Q: How does a nanobody grip a surface where polar side chains and exposed backbone mingle with small nonpolar patches? The target is a helicase ATP-binding domain-containing protein from flowering plants.

Target: MCFLQTQITHTELLDLKPLPLSALGNKAYEDLYRFTHFNPIQTQAFHVLYHTETNVLLGAPTGSGKTISAELAMLHLFNTQPDMKVVYIAPLKAIVRERMNDWRHRLVTQLGKKMVEMTGDFTPDMVALLSADIIISTPEKWDGISRSWHSRSYVMKVGLMILDEIHLLGADRGPILEVIVSRMRYISSQTERSIRFVGLSTALANAR

Starting nanobody: EVQLVESGGGLVQAGGSLRLSCVASGIFLSFNDMAWYRQPPGNERDWVATIGRRRTLYADSVKGRFTVSRDNAKNTLYLQMNSLEPEDTATYYCWDANYFIWGQGTLVTVSS

Predicted starting complex, target first:
């Protein structure tokens, strides 16, 4: 995608000293995790995800901790723009449900964030969407909702979009991500509010 | 071919000031997220500041004393360090978030 400025693949992981969890510099954030050090992929991506607002496409194998890497960008947003929202896009309702289950325990219960699901036939009411810190959706649902962004002020308060499992969309659904990204960049230009994009894929890990 | 070269380090008395430079070659610094890090002797490399397209961010330990800036015409990143303390003694590195490259570092020693 032409909007992503930095690509990270697992084949570029050379001799990095694992970062301790204390690199987060925040006890509440450290308590979200049960390990003591980030793995090699997370360590390589830490600085760009947690200490910059650069758009990132992260390509790594399944089970490599890509979700934890994406969480670093979420924590950066919470640190720097707490009134802005994260939108997490995954191609399948099952992936959405798995993500919600994990984050309900950690980000909602432990960190006090408000999270809502917006998939299929379910659209939360306006109060829930306005108060949410995290909106989890499918591409088609977000595309439909964001078309009316002038009347849906929560769309204008998005600061970070995470595009998960982008390799699963295939040729027939791939264009919808391009439409979503283009629309959100247009909204960003009209509101003068920056929107960061983070993409996650397993397809790039195999491009070696 | 792509390089970041830091300069401007040296010995300075506590309370003094120093300006570090990071000159890029083989790339343009415009619109890149750039950062300064420092590594105190015998310690880990610590984040100091980030300059992005719209926002500049500072570690709490340097807020109000350090200022990061860039001059796109000279393709140079700067770190202005004021009110220096002995705890600021470190090797300072610049870093480019888009190319994942580090400079070789420049040593700053703050004597009491």
């Amino acid at each position: 995608m032409c909007f992503l400025q930095t690509q990270i693949t697992h084949t570029e992981l050379l001799d990095l000293k694992p970062l301790p969890l204390s690199a987060l510099g925040n006890k509440a954030y450290e308590d979200l995790y049960r390990f003591t050090h980030f793995n090699p992929i997370q360590t390589q991506a830490f600085h760009v995800l947690y200490h910059t607002e650069t758009n990132v496409l992260l390509g790594a194998p399944t089970g490599s901790g890509k979700t934890i890497s994406a969480e670093l960008a979420m924590l950066h947003l919470f640190n720097t723009q707490p009134d802005m929202k994260v939108v997490y896009i995954a191609p399948l309702k099952a992936i959405v449900r798995e993500r919600m289950n994990d984050w309900r325990h950690r980000l909602v219960t432990q960190l006090g964030k408000k999270m809502v699901e917006m998939t299929g036939d379910f659209t939360p009411d306006m109060v829930a969407l306005l108060s949410a810190d995290i909106i989890i959706s499918t591409p088609e649902k977000w595309d439909g909702i964001s078309r009316s962004w002038h009347s849906r002020s929560y769309v204008m308060k998005v600061g970070l979009m995470i595009l998960d499992e982008i390799h699963l969309l295939g040729a027939d659904r791939g264009p919808i991500l391009e439409v979503i990204v283009s629309r959100m960049r247009y909204i960003s230009s009209q509101t003068e509010r920056s929107i960061r994009f983070v993409g996650l894929s397993t397809a790039l890990a195999n491009a070696r | 071919e792509v390089q970041l070269v830091e300069s401007g380090g040296g010995l300075v008395q506590a309370g003094g000031s120093l300006r570090l430079s990071c000159v890029a070659s083989g790339i343009f610094l415009s619109f890149n997220d750039m950062a300064w890090y420092r590594q105190p002797p015998g310690n880990e490399r610590d984040w100091v500041a980030t300059i992005g397209r719209r926002r500049t961010l500072y570690a709490d330990s340097v807020k109000g004393r350090f200022t990061v800036s860039r001059d796109n015409a000279k393709n140079t990143l700067y770190l202005q360090m004021n009110s220096l303390e002995p705890e600021d003694t470190a090797t300072y590195y610049c870093w480019d978030a888009n190319y994942f490259i580090w400079g070789q570092g420049t040593l700053v020693t703050v004597s009491s």

A: It has to cover those patches while replacing the hydrogen bonds that polar groups give up with water. Every structure and outcome here is computed by a model, not measured. Numbering is sequential along each chain, rather than by an antibody scheme.

Q: Weaker or stronger: the binder with Asp33Thr, in CDR1?

A: Much weaker, by prediction. Asp33 rests on target Thr52 and hydrogen-bonds to the backbone of Glu53 and Thr54, and to the Thr54 side chain. The mutant has no reliable placement, probably because a hydroxyl cannot replace a carboxylate against that loop.

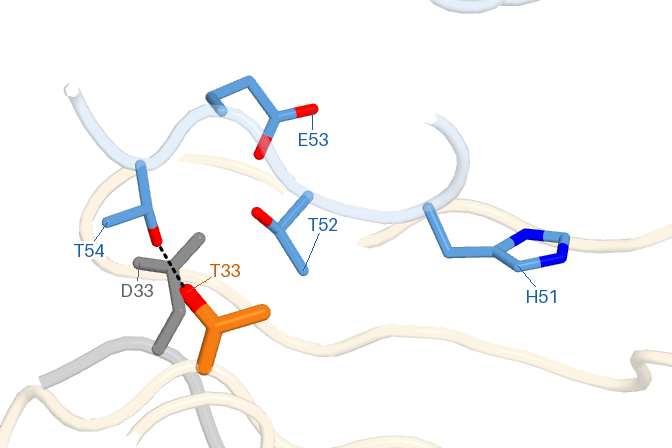
Asp33Thr beside target His51 to Thr54, with the old side chain gray, the new one orange and the target's residues blue. Throughout, dashed lines are the polar contacts of just the one model drawn; the discussion ignores those that don't recur across predictions.

Q: Claim: the mutant with Arg54Val in CDR2 and Phe100Leu in CDR3 beats the incumbent, our best design so far. Agree or disagree?

A: Disagree; predicted binding is far worse. Arg54 lies against target Ser194, and Phe100 covers target Thr6, Ile8 and Val48. The model cannot settle on a complex, and this pair alone cannot show which change is responsible.

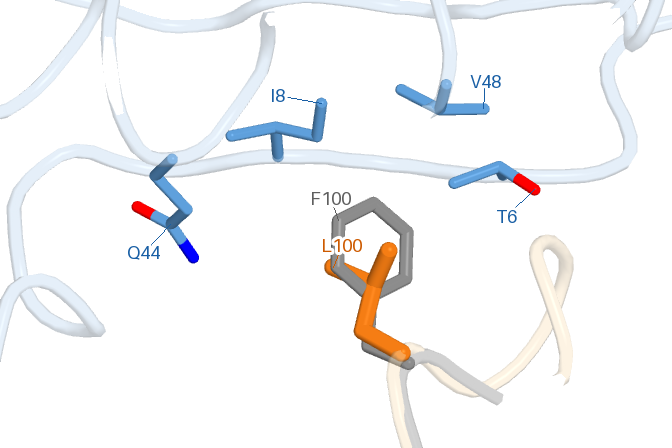
Phe100Leu, overlaid on the earlier pose, near target Thr6, Ile8, Gln44 and Val48.

Q: Might Arg54Val alone be expected to bind more poorly?

A: Yes, far poorer binding is expected, again without a dependable pose. This change is enough to upset the starting design, perhaps because valine lacks arginine's reach toward target Ser194.

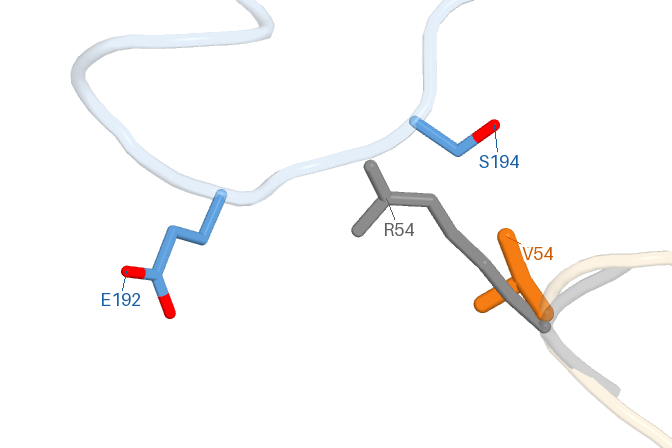
Arg54Val, overlaid on the earlier pose, near target Glu192 and Ser194.

Q: Weaker or stronger with Thr50Ile, in CDR2?

A: Much weaker in the model. Thr50 hydrogen-bonds to the backbone of target His51 and touches Thr52. The mutant's placement is uncertain; isoleucine adds bulk and has no hydroxyl, so it probably leaves that backbone without a partner.

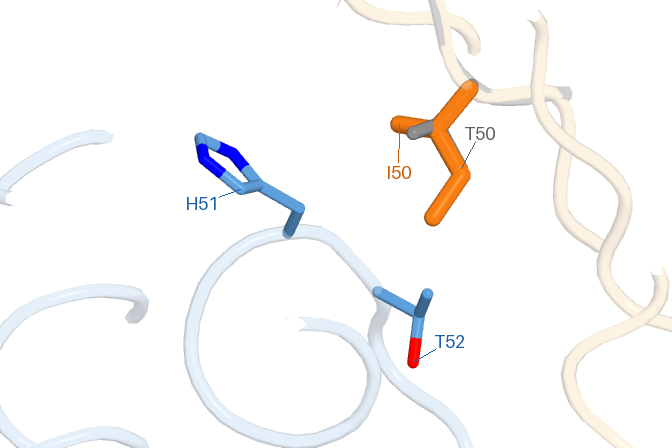
Thr50Ile, overlaid on the earlier pose, near target His51 and Thr52.

Q: Claim: Leu57Gln, also in CDR2, improves on the incumbent. Agree?

A: No; it is predicted to bind far worse. Leu57 sits against Thr80 on a target helix, and the mutant finds no convincing fit. An amide is presumably harder to shield from water there than leucine's hydrocarbon.

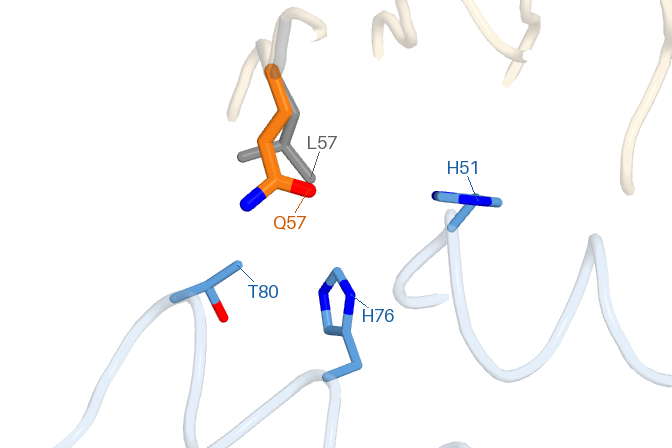
Leu57Gln, overlaid on the earlier pose, near target His51, His76 and Thr80.

Q: Might Asn98Arg, in CDR3, weaken binding?

A: No; the prediction is much stronger binding, and this mutant becomes the incumbent. Asn98 grazes target Gln5, Thr6 and Thr54, and arginine only brushes Gln5 and Thr6. Binder Trp95 gains contact with target Thr52, but the contacts hardly explain so large a gain.

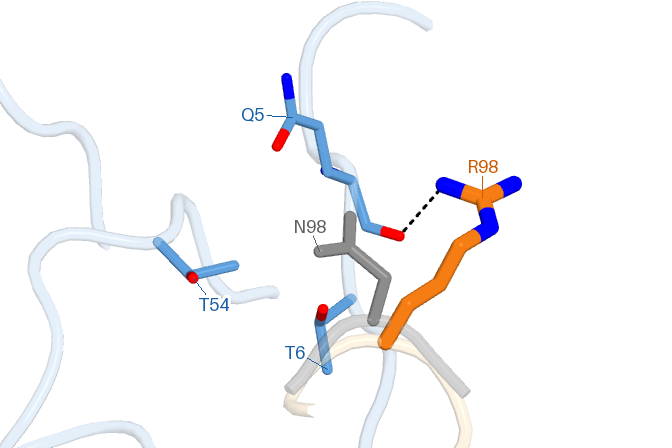
Asn98Arg near target Gln5, Thr6 and Thr54.

Q: Weaker or stronger with Arg54Ser?

A: Much weaker, as modelled. In the incumbent, Arg54 touches target Ser194 and hydrogen-bonds to the Glu192 backbone. Serine keeps no lasting contact and the binder shifts: Asp33 loses its bond to the target's Thr54 backbone, and Trp95 leaves Thr52. The long side chain seems to steady this design.

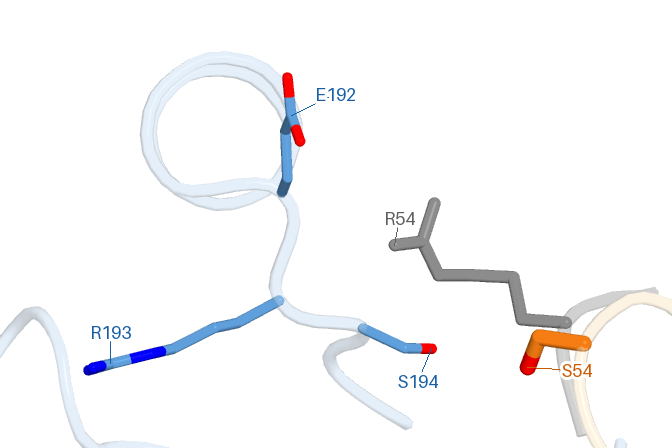
Arg54Ser near target Glu192, Arg193 and Ser194.

Q: Claim: Phe100Ile makes a better binder. Agree or disagree?

A: Agree; it is predicted to bind better and is carried forward. Phe100 touches target Thr6, Ile8, Gln44 and Val48, while isoleucine keeps only Thr6. However, binder Arg55 gains hydrogen bonds to target Gln81 and Ser194, and binder Ala97 meets target Thr52. Removing the ring may let the rest of the interface settle.

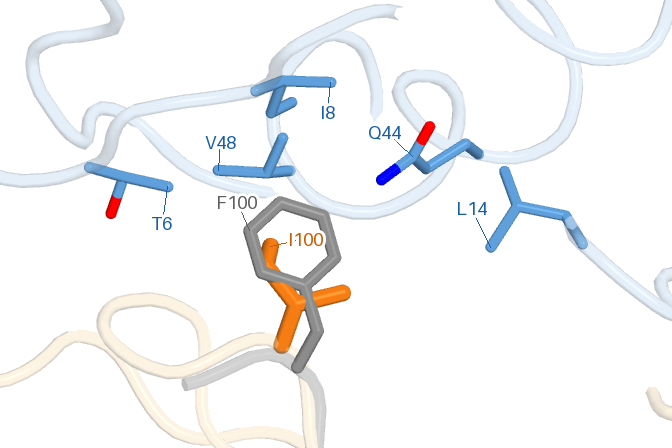
Phe100Ile near target Thr6, Ile8, Leu14, Gln44 and Val48.

Q: Might Ile100Val bind more poorly?

A: No; computed binding is similar, so isoleucine stays. The shorter valine only skims target Thr6, and the binder's framework Glu44 trades a salt bridge with target Lys17 for contact with Pro20. Isoleucine's extra carbon apparently adds little.

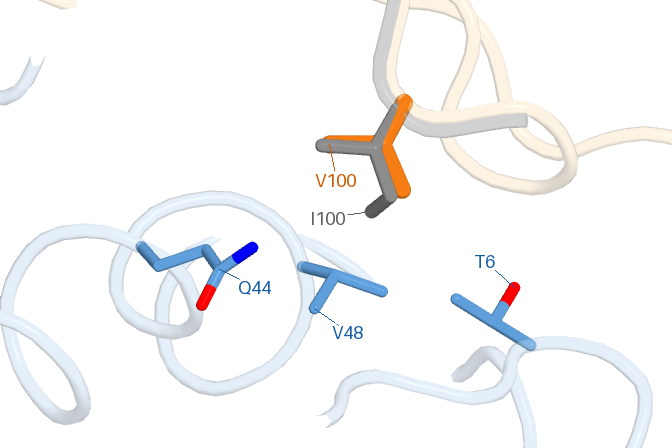
Ile100Val near target Thr6, Gln44 and Val48.

Q: Weaker or stronger with Arg98Asn?

A: Weaker, the model says. Both residues hydrogen-bond to target Thr6 through their own backbone, so the contacts leave the preference for arginine unexplained.

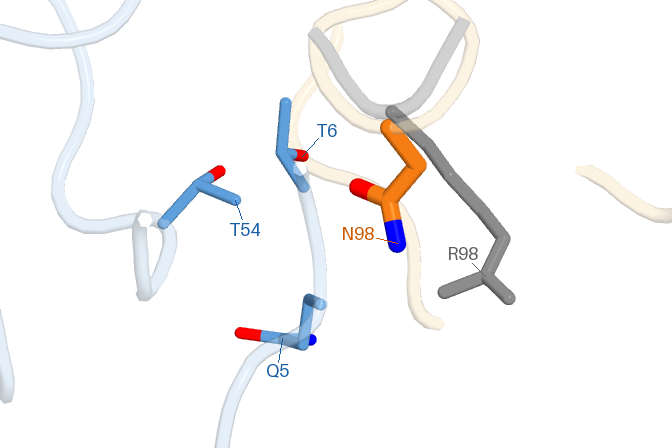
Arg98Asn near target Gln5, Thr6 and Thr54.

Q: Claim: Arg54Glu with Arg98His beats the incumbent. Agree?

A: No; expected binding is far worse. Glu54 touches and hydrogen-bonds to target Ser194 but lacks arginine's bond to the Glu192 backbone, and binder Arg55 loses its own bond to Ser194. His98 touches target Gln5 and bonds to its backbone, replacing the link to Thr6. An acid near target Glu192 may be unwelcome, but the two changes cannot be separated.

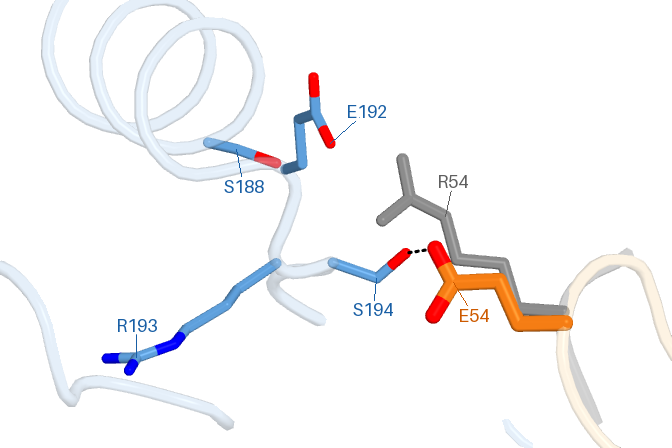
Arg54Glu near target Ser188, Glu192, Arg193 and Ser194.

Q: Might Arg53Pro, in CDR2, bind more poorly?

A: Yes, poorer binding is predicted. Neither residue makes a persistent target contact. Proline restricts the backbone and removes its NH, so it may distort the loop that carries binder Arg54 and Arg55.

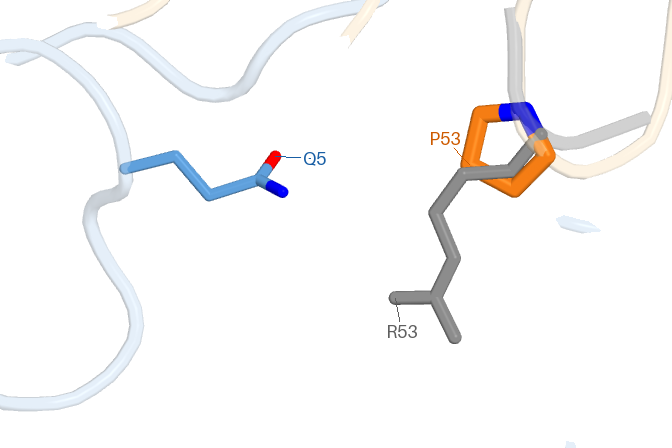
Arg53Pro with target Gln5.

Q: Weaker or stronger with Arg54Val and Ile100Leu together?

A: Stronger by prediction, and both changes enter the incumbent. Val54 gives up the bond to target Glu192 and only grazes Ser194, while Leu100 extends from target Thr6 to Ile8 and Val48. That nonpolar coverage is a plausible cause, though neither change is tested alone in this design. The same valine and leucine fare badly in the starting design, where binder position 98 is asparagine, so context matters.

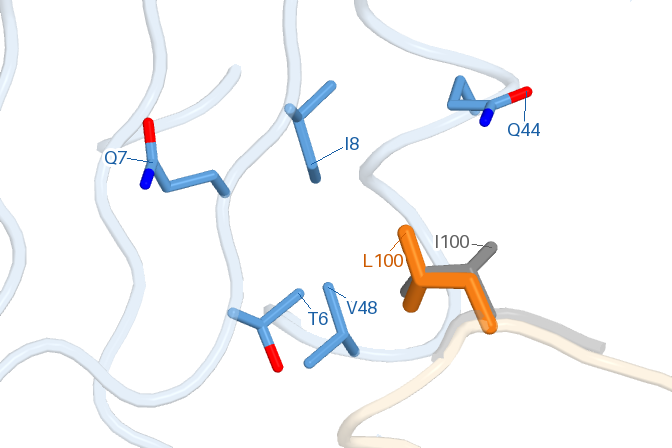
Ile100Leu near target Thr6, Gln7, Ile8, Gln44 and Val48.

Q: Claim: Ala97Gln with Arg98Ser, both in CDR3, binds better. Agree or disagree?

A: Disagree; it is modelled as far worse. Ala97 and Arg98 both hydrogen-bond through their backbone to target Thr6, and Ala97 nestles against target Thr52. The mutant yields no trustworthy complex. Glutamine may crowd that spot, or losing arginine may be the cost.

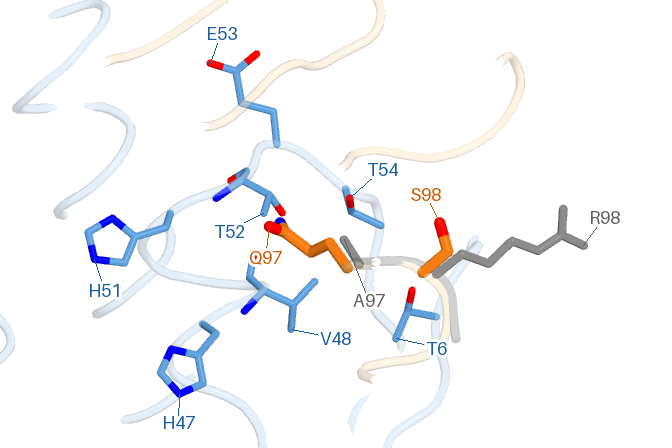
Ala97Gln and Arg98Ser, overlaid on the earlier pose, near target Thr6, His47, Val48 and His51 to Thr54.

Q: Might Leu100Phe bind more poorly?

A: Yes, much poorer binding is expected. Phenylalanine touches target Thr6, Ile8 and Val48 just as leucine does, but binder Arg98 loses its backbone bond to Thr6. The rigid ring may nudge CDR3 out of place, consistent with the earlier preference for isoleucine.

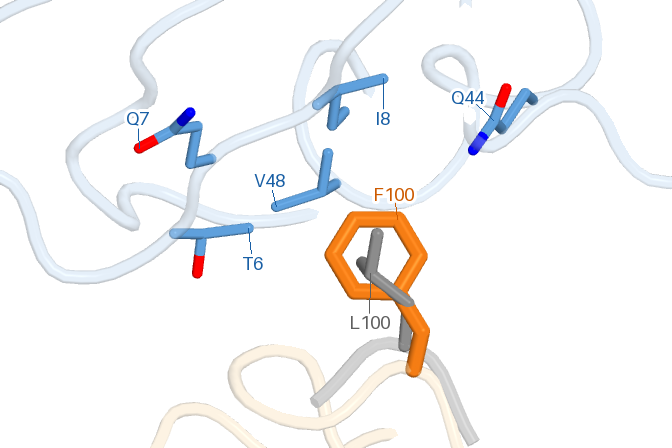
Leu100Phe near target Thr6, Gln7, Ile8, Gln44 and Val48.

Q: Weaker or stronger with Arg55Phe, in CDR2?

A: Weaker, as computed. Arg55 lies along target Glu53 and Gln81, forming a salt bridge with Glu53 and hydrogen bonds to Gln81 and Ser194. Phenylalanine merely leans on Glu53. This polar cluster appears to need a charged hydrogen-bond donor.

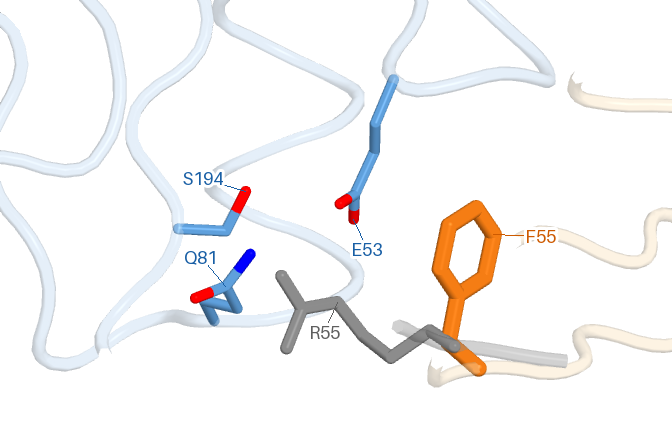
Arg55Phe near target Glu53, Gln81 and Ser194.

Q: Claim: Arg53Thr improves on the incumbent. Agree?

A: No; predicted binding is about equal, and arginine stays. Neither side chain holds a target contact, which suggests that proline's penalty here comes from its backbone rather than from lost charge.

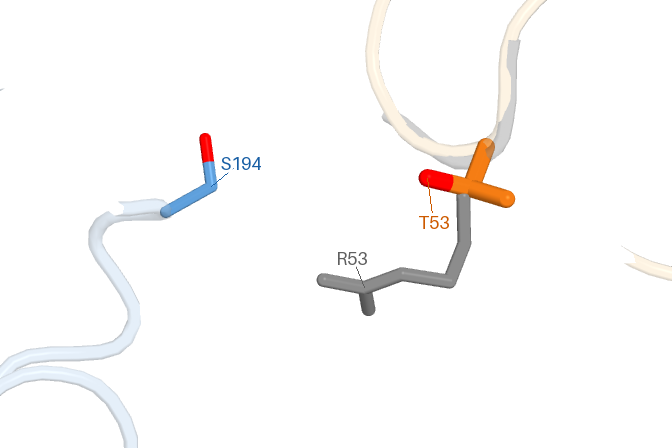
Arg53Thr with target Ser194.

Q: Which design comes out best overall?

A: The one carrying Arg54Val, Asn98Arg and Phe100Leu. Its modelled interface is confident, and its predicted binding is far better than the starting design's.

Final nanobody: EVQLVESGGGLVQAGGSLRLSCVASGIFLSFNDMAWYRQPPGNERDWVATIGRVRTLYADSVKGRFTVSRDNAKNTLYLQMNSLEPEDTATYYCWDARYLIWGQGTLVTVSS

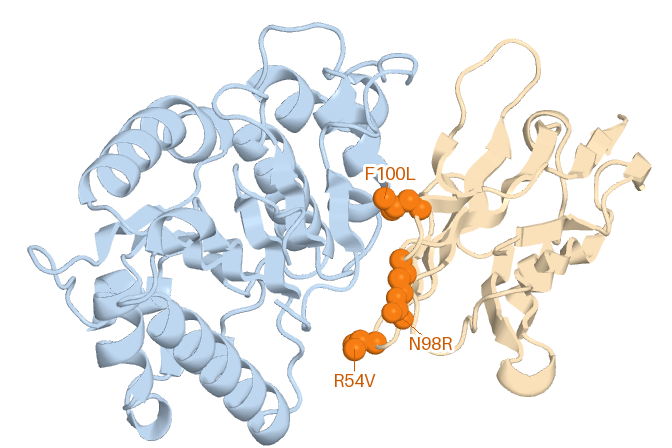
The whole final complex, with the target pale blue, the binder pale orange and side chains that differ from the start as orange spheres.

Q: What does this target want from a binder?

A: The predictions favor precise polar partners for the target's loop around Thr52: binder Asp33 and Thr50 for its backbone, and Arg55 for Glu53 and nearby Gln81 and Ser194. They favor nonpolar Leu57 against target Thr80, and an aliphatic residue at binder position 100, with leucine covering target Thr6, Ile8 and Val48 in the best design. Binder Ala97 and Arg98 hold target Thr6 through their backbone, though why arginine helps is unclear.

Binder Tyr37, Trp47, Trp95 and Trp102 supply aromatic contacts along the target helix bearing His47, Val48 and His51, and binder Glu44 pairs with target Lys17, but none of these is varied.

The predictions argue against stripping the polar anchors, and against an amide at binder position 57, phenylalanine at 100 or proline at 53. Binder position 54 calls for caution: serine fares badly, and valine is favored only in the design that has both Arg98 and Leu100.